The target was a DUF2000 domain-containing protein from Lactobacillales.

Target sequence: MRRNVIVLEKHLHPGEVGNVSAILMGQMVKKEAALFSDDTILDLNGVQHAGIKNSTIILKAGAGQILNLADSVKANPDLISVVFSATGQSLNNQFSDYQAKIKSSSTEVTRPVGIMLSGEDSIIRSITKKFSVLQ

Starting minibinder sequence: GVSVKEAQKLAKKAIKKLRKIAESEPNAPGAEEAKLMVEAYAEDFIDLAKTNDREEFEGIESSFNDKVDKKQDIWRKDLKKALKEFKKEAGFS

This is the structural model for those sequences.
Amino acid sequence: MRRNVIVLEKHLHPGEVGNVSAILMGQMVKKEAALFSDDTILDLNGVQHAGIKNSTIILKAGAGQILNLADSVKANPDLISVVFSATGQSLNNQFSDYQAKIKSSSTEVTRPVGIMLSGEDSIIRSITKKFSVLQ
Amino acid sequence: GVSVKEAQKLAKKAIKKLRKIAESEPNAPGAEEAKLMVEAYAEDFIDLAKTNDREEFEGIESSFNDKVDKKQDIWRKDLKKALKEFKKEAGFS
Repeated sequence: MRRNVIVLEKHLHPGEVGNVSAILMGQMVKKEAALFSDDTILDLNGVQHAGIKNSTIILKAGAGQILNLADSVKANPDLISVVFSATGQSLNNQFSDYQAKIKSSSTEVTRPVGIMLSGEDSIIRSITKKFSVLQ
Repeated sequence: GVSVKEAQKLAKKAIKKLRKIAESEPNAPGAEEAKLMVEAYAEDFIDLAKTNDREEFEGIESSFNDKVDKKQDIWRKDLKKALKEFKKEAGFS
């Protein structure tokens, strides 16, 4: 069974929680489209609903913990990971500058504020068991 | 354990010591990354002093030590020692 986890910096404001989570899921789907159904899902009135196949858990952690997690999982072949950073937040709608800045920065300089992991349930649980649920 | 006020004082002292260690070899390879790593954890140490949450401390301690072990060869021993001193003084031992 597949498990999705988003780990967010614990001081993010509610709007940031939503924004960062949406960006992370969007990029994750490009890496693993099978997270969502290919079929259009309509209710009895024809309203389309999201075709998400597996649970997605939102956790919180400190900035240092997210930084270390990003570094720890970057080359792990048993999962897929994606990061979003304060650099990305500050260069919103400025993709060319964002891309150039990221490409010239260490992970520390980017200042990660969120990371998403997707993979086999037991592997993802093992990596994320120490983080608390975002409330 | 110690009072919240004393824990906050100890956390600020610990952060100051960690910064001094990370800045001790400013021209060495990895110096900027060491400084930025310490700054990423600094807020978490202050928050720990406010909550006195042992489980949260253990998670942050594990993360910090893992990151230091992987990246911070020059500063590794001193950074881990400073965190261990904070752990003992703040009553997380």

All complexes were modeled, and the binding outcomes are predictions rather than measurements.

Against the target, the E56->A, D66->R variant was predicted to perform far worse than the starting design. Binder E56 had formed a salt bridge with target K10, and binder D66 a hydrogen bond with target N68. The variant could not be placed reliably, and the loss of either helix 3 carboxylate may have been responsible.

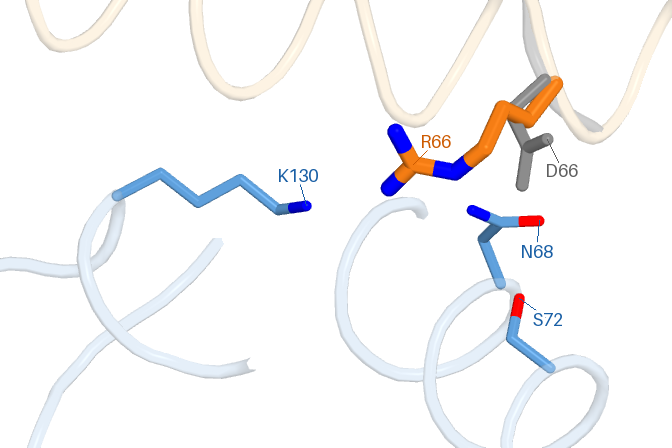
D66->R overlaid on the earlier pose near target N68, S72 and K130, with the old side chain gray, the new one orange and target residues blue. Here and below, any dashes link polar atoms that lie close in one sampled model; only those that persist from model to model count as bonds in the text.

The K67->Y variant was expected to bind more strongly than the starting design and became the running best. On helix 3, the lysine had contacted target L67 and N68 and paired with target D71 and E108, whereas the tyrosine only grazed N68. The benefit may have come from helix 2, where binder M37 gained contact with target E108, binder E43 a salt bridge with target R111, and binder D44 a hydrogen bond to the target Q65 backbone.

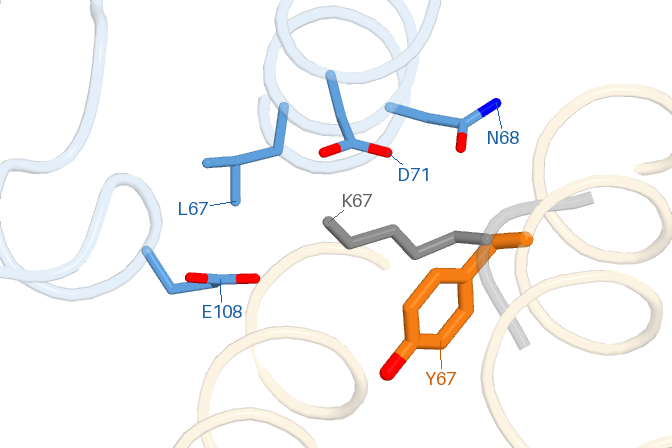
K67->Y beside target L67, N68, D71 and E108.

With E33->N, D44->N, D47->P and S63->N, predicted affinity fell far below that of the running best. Binder D44 had hydrogen-bonded to the backbone of target A63, G64 and Q65, and binder D47 to target H11, while binder E33 and S63 had touched target E108 and Q65, respectively. No dependable complex emerged. Neutralizing D44 or distorting helix 2 with proline could each explain this.

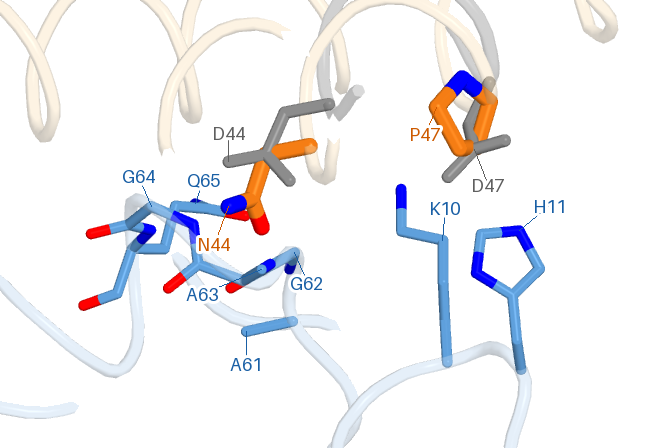
D44->N and D47->P overlaid on the earlier pose near target K10, H11 and A61 through Q65.

The E43->H, I60->Q form performed far worse in the models than the running best. It gave up the carboxylate that paired with target R111 and the hydrophobic side chain that lay against target Q65. Its placement was uncertain, and the two effects could not be separated.

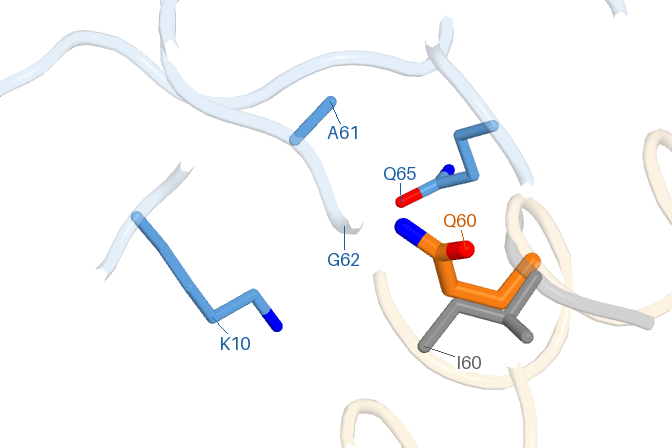
I60->Q overlaid on the earlier pose near target K10, G62 and Q65.

The D66->Y variant was expected to bind more weakly than the running best. The aspartate's hydrogen bond to target N68 gave way to glancing contact with target N68 and S72, suggesting that this polar patch suited a compact side chain. Binder M37 also lost contact with target L67 and E108.

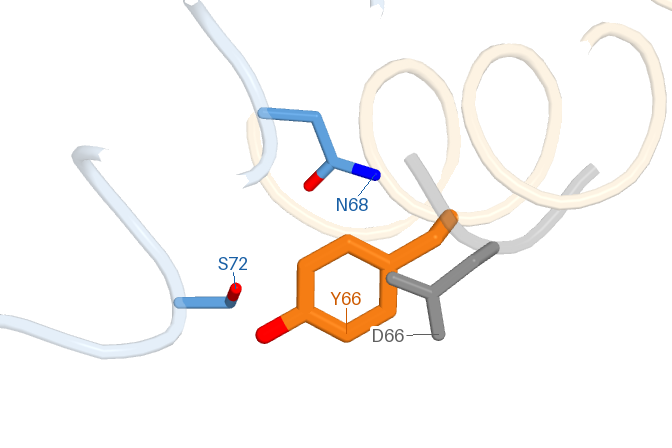
D66->Y beside target N68 and S72.

With A40->Y and Y67->A, predicted affinity was roughly preserved, and neither substitution was carried forward. Binder A40 had touched only target A63, while Y40 also reached target L67, E108 and R111 and hydrogen-bonded to the E108 backbone. Binder A67 rested against target N68. These gains may have been offset by the loss of binder M37's contacts and of binder D44's bond to target Q65.

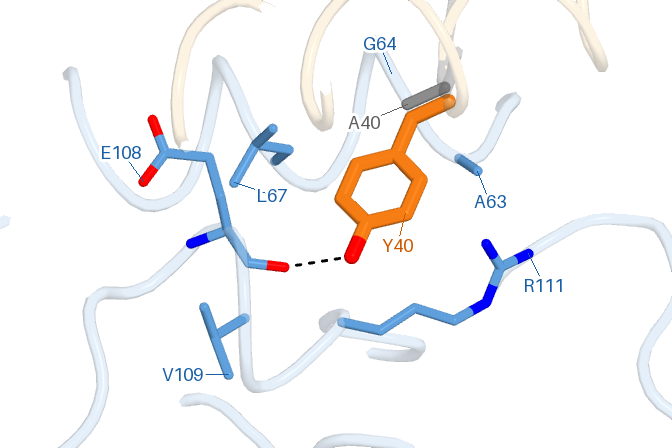
A40->Y among target A63, L67, E108 and R111.

Against the target, the L10->I, E23->K, E32->K, S62->D form was predicted to perform far better and became the running best. Binder K32, on helix 2, gained contact with target V109. Binder position 62 lost its faint contact with target K130, and positions 10 and 23 on helix 1 had no steady contact before or after. Binder D66 added a hydrogen bond to target S72. These modest changes did not explain the size of the gain, and no substitution could be credited alone.

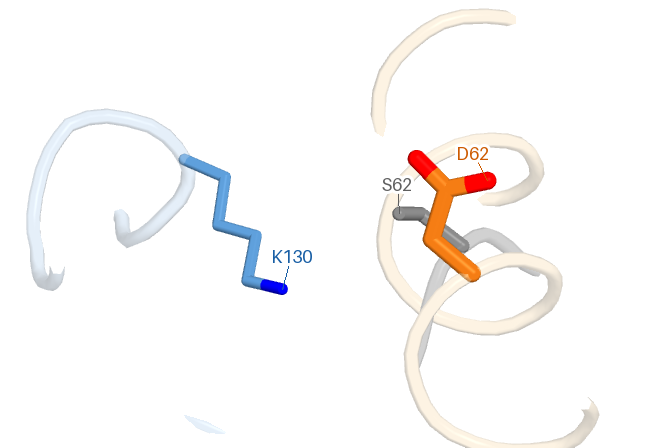
S62->D near target K130.

The D44->K variant was expected to bind far more weakly than the running best and had no reliable binding mode. The aspartate had bonded to the backbone of target A63 through Q65, at the start of a helix. Exposed amide groups at such sites favor a short, negatively charged acceptor, so lysine probably removed a helix-capping interaction.

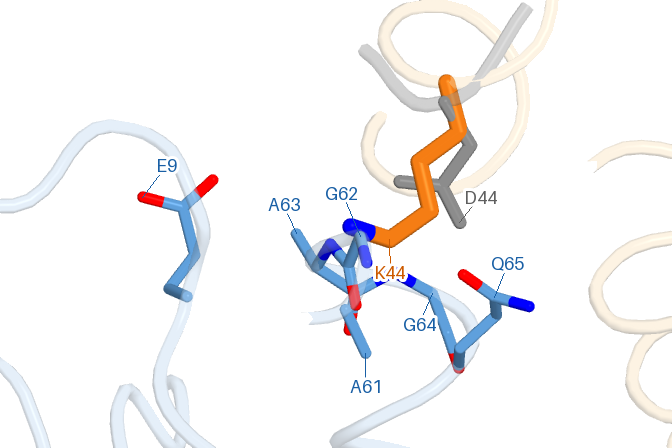
D44->K overlaid on the earlier pose near target E9 and A61 through Q65.

Where I46->K and Q72->E were made, predicted affinity dropped sharply from the running best. Neither binder position, 46 on helix 2 or 72 in a loop, contacted the target steadily before or after. Only like-charge pairings disappeared elsewhere, so the contacts did not explain the drop.

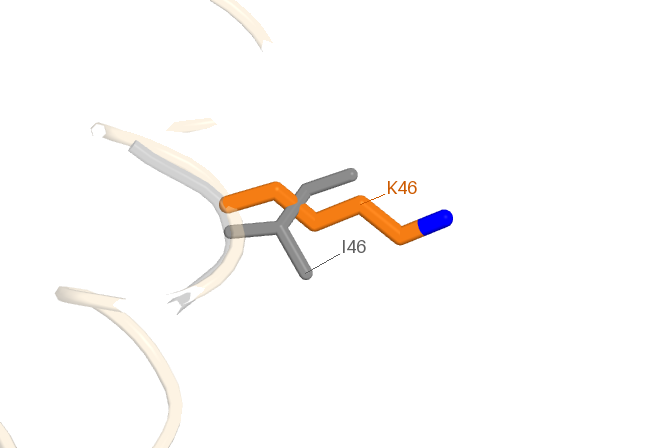
I46->K, with no target residue close enough to be drawn.

The I60->K, D66->K form was computed to perform far worse than the running best and found no convincing position on the target. Binder I60 had lain against target Q65, and binder D66 had bonded to target N68 and S72. Lysine was plausibly a poor substitute for a branched hydrophobic group, a hydrogen-bond acceptor, or both.

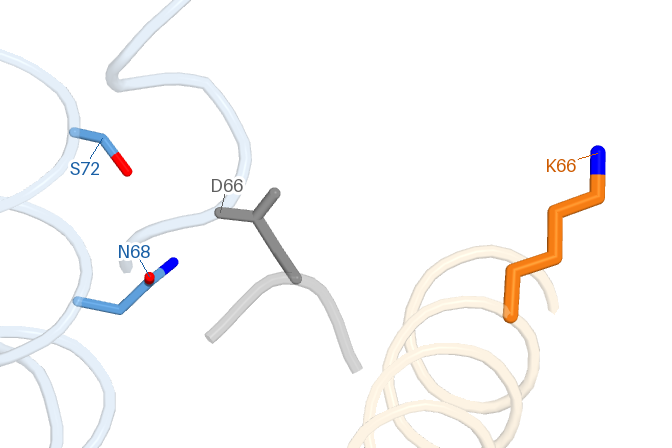
D66->K overlaid on the earlier pose near target N68 and S72.

The E33->H, K71->R variant was expected to show much weaker binding than the running best. Binder position 33 exchanged a hydrogen bond to target S106 for one to target E108. Binder K71 had formed a salt bridge with target D71, but arginine made no steady contact, so conserving the charge did not conserve the pairing. Either change may have contributed.

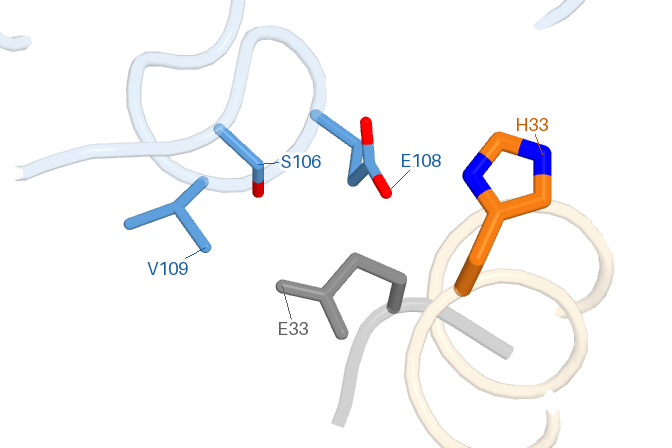
E33->H beside target S106, E108 and V109.

With A7->L and I46->K, predicted affinity climbed, and this variant became the running best. Neither position had steady target contacts before or after, leaving the gain unexplained, although leucine on helix 1 might have stabilized the binder's fold. The result suggested that the earlier drop with I46->K owed more to Q72->E or to that combination.

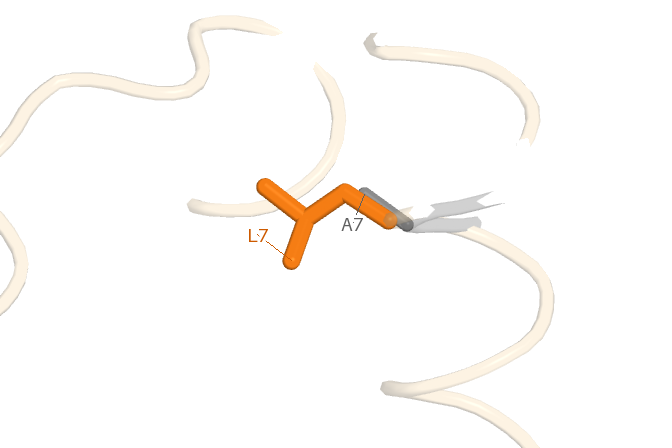
A7->L, with no target residue close enough to be drawn.

The E33->D, E43->D, I60->T, D66->E form was predicted to perform far worse than the running best, with no trustworthy complex. The original residues had engaged target E108, R111, Q65 and the N68/S72 patch, respectively. Every charge was retained, which suggested that side-chain reach or hydrophobic bulk mattered at one or more of these sites.

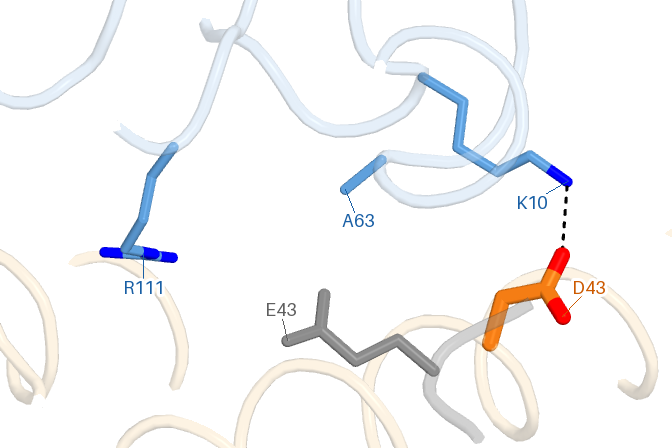
E43->D near target K10, A63 and R111.

The D44->L variant was expected to bind far more weakly than the running best and could not be positioned with confidence. Leucine branches like aspartate, but its side chain cannot accept hydrogen bonds from the backbone of target A63 through Q65, again consistent with a lost helix cap.

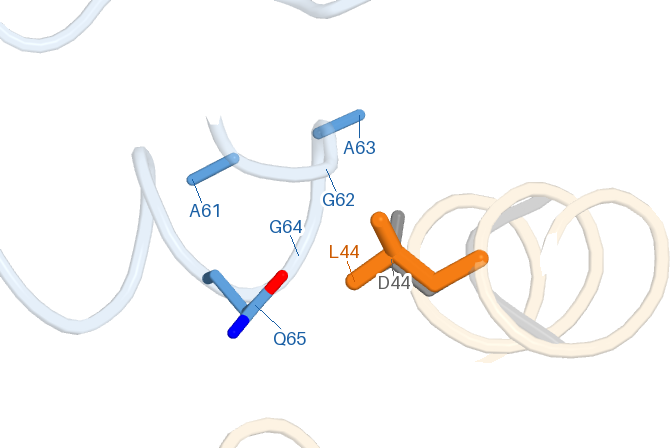
D44->L overlaid on the earlier pose near target A61 through Q65.

Where S63->D and D66->N were made, predicted affinity stayed about level, and the running best was retained. Binder S63 had contacted target Q65 and N68, and D63 added a hydrogen bond to Q65 and a salt bridge with target K130, perhaps offset by binder E43 losing its bridge to target R111. Binder N66 kept the bonds to target N68 and S72, suggesting that these did not require a charge.

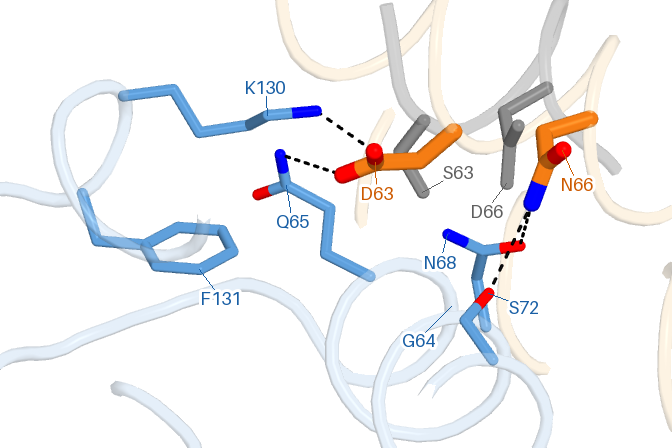
S63->D and D66->N beside target Q65, N68, S72 and K130.

Against the target, the M37->I, Y41->Q form was computed to perform far worse than the running best. On helix 2, I37 kept the methionine's contact with target L67 but no longer reached target E108. Binder Y41 had covered target G64 and hydrogen-bonded to its backbone, whereas Q41 made no steady contact. A flat ring may suit the surface that glycine leaves exposed, though neither substitution was tested alone.

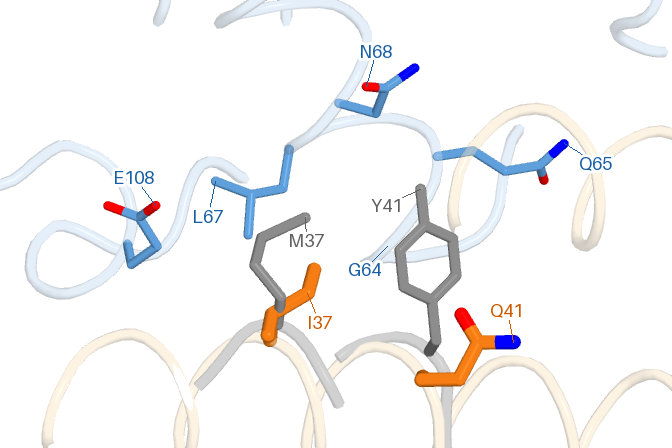
M37->I and Y41->Q near target G64, L67 and E108.

The M37->E, D44->V variant was expected to show far weaker binding than the running best and yielded no credible complex. Glutamate would bring a negative charge to where methionine had touched target L67 and E108, and valine could not replace the aspartate's bonds to the target backbone. Either could have caused the loss.

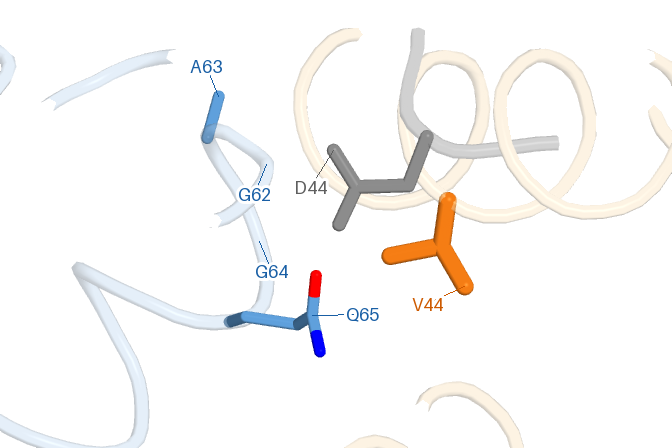
D44->V overlaid on the earlier pose near target G62 through Q65.

The overall best design carried A7->L, L10->I, E23->K, E32->K, I46->K, S62->D and K67->Y. It was predicted to bind far better than the starting design, through a confidently modeled interface in which binder E58 and D62 both paired with target K130.

Final sequence: GVSVKELQKIAKKAIKKLRKIAKSEPNAPGAKEAKLMVEAYAEDFKDLAKTNDREEFEGIEDSFNDYVDKKQDIWRKDLKKALKEFKKEAGFS

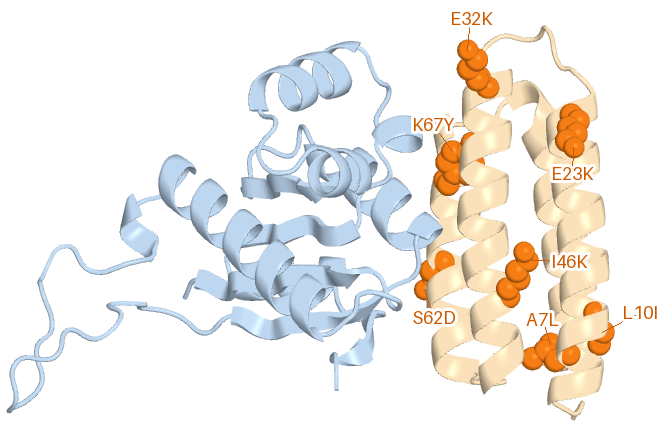
The final complex, with the target pale blue, the binder pale orange and side chains that differ from the start as orange spheres.

Overall, the predictions favored an interface carried by binder helices 2 and 3. On helix 2, the clearest preference was for aspartate at 44, against the backbone of target A63 through Q65. Less direct evidence supported methionine at 37 against target L67 and E108, tyrosine at 41 over target G64, glutamate at 43 for target R111 and aspartate at 47 for target H11. On helix 3, the favored design offered glutamate at 56 to target K10, a hydrophobic side chain at 60 to target Q65, a compact hydrogen-bonding group at 66 to target N68 and S72, and lysine at 71 to target D71. The predictions disfavored positive or hydrophobic residues at binder position 44, bulky or positive ones at 66, and combinations that put polar residues at 60 or proline at 47. The predicted gains came from substitutions at the edge of the interface or away from it, with these central residues left intact.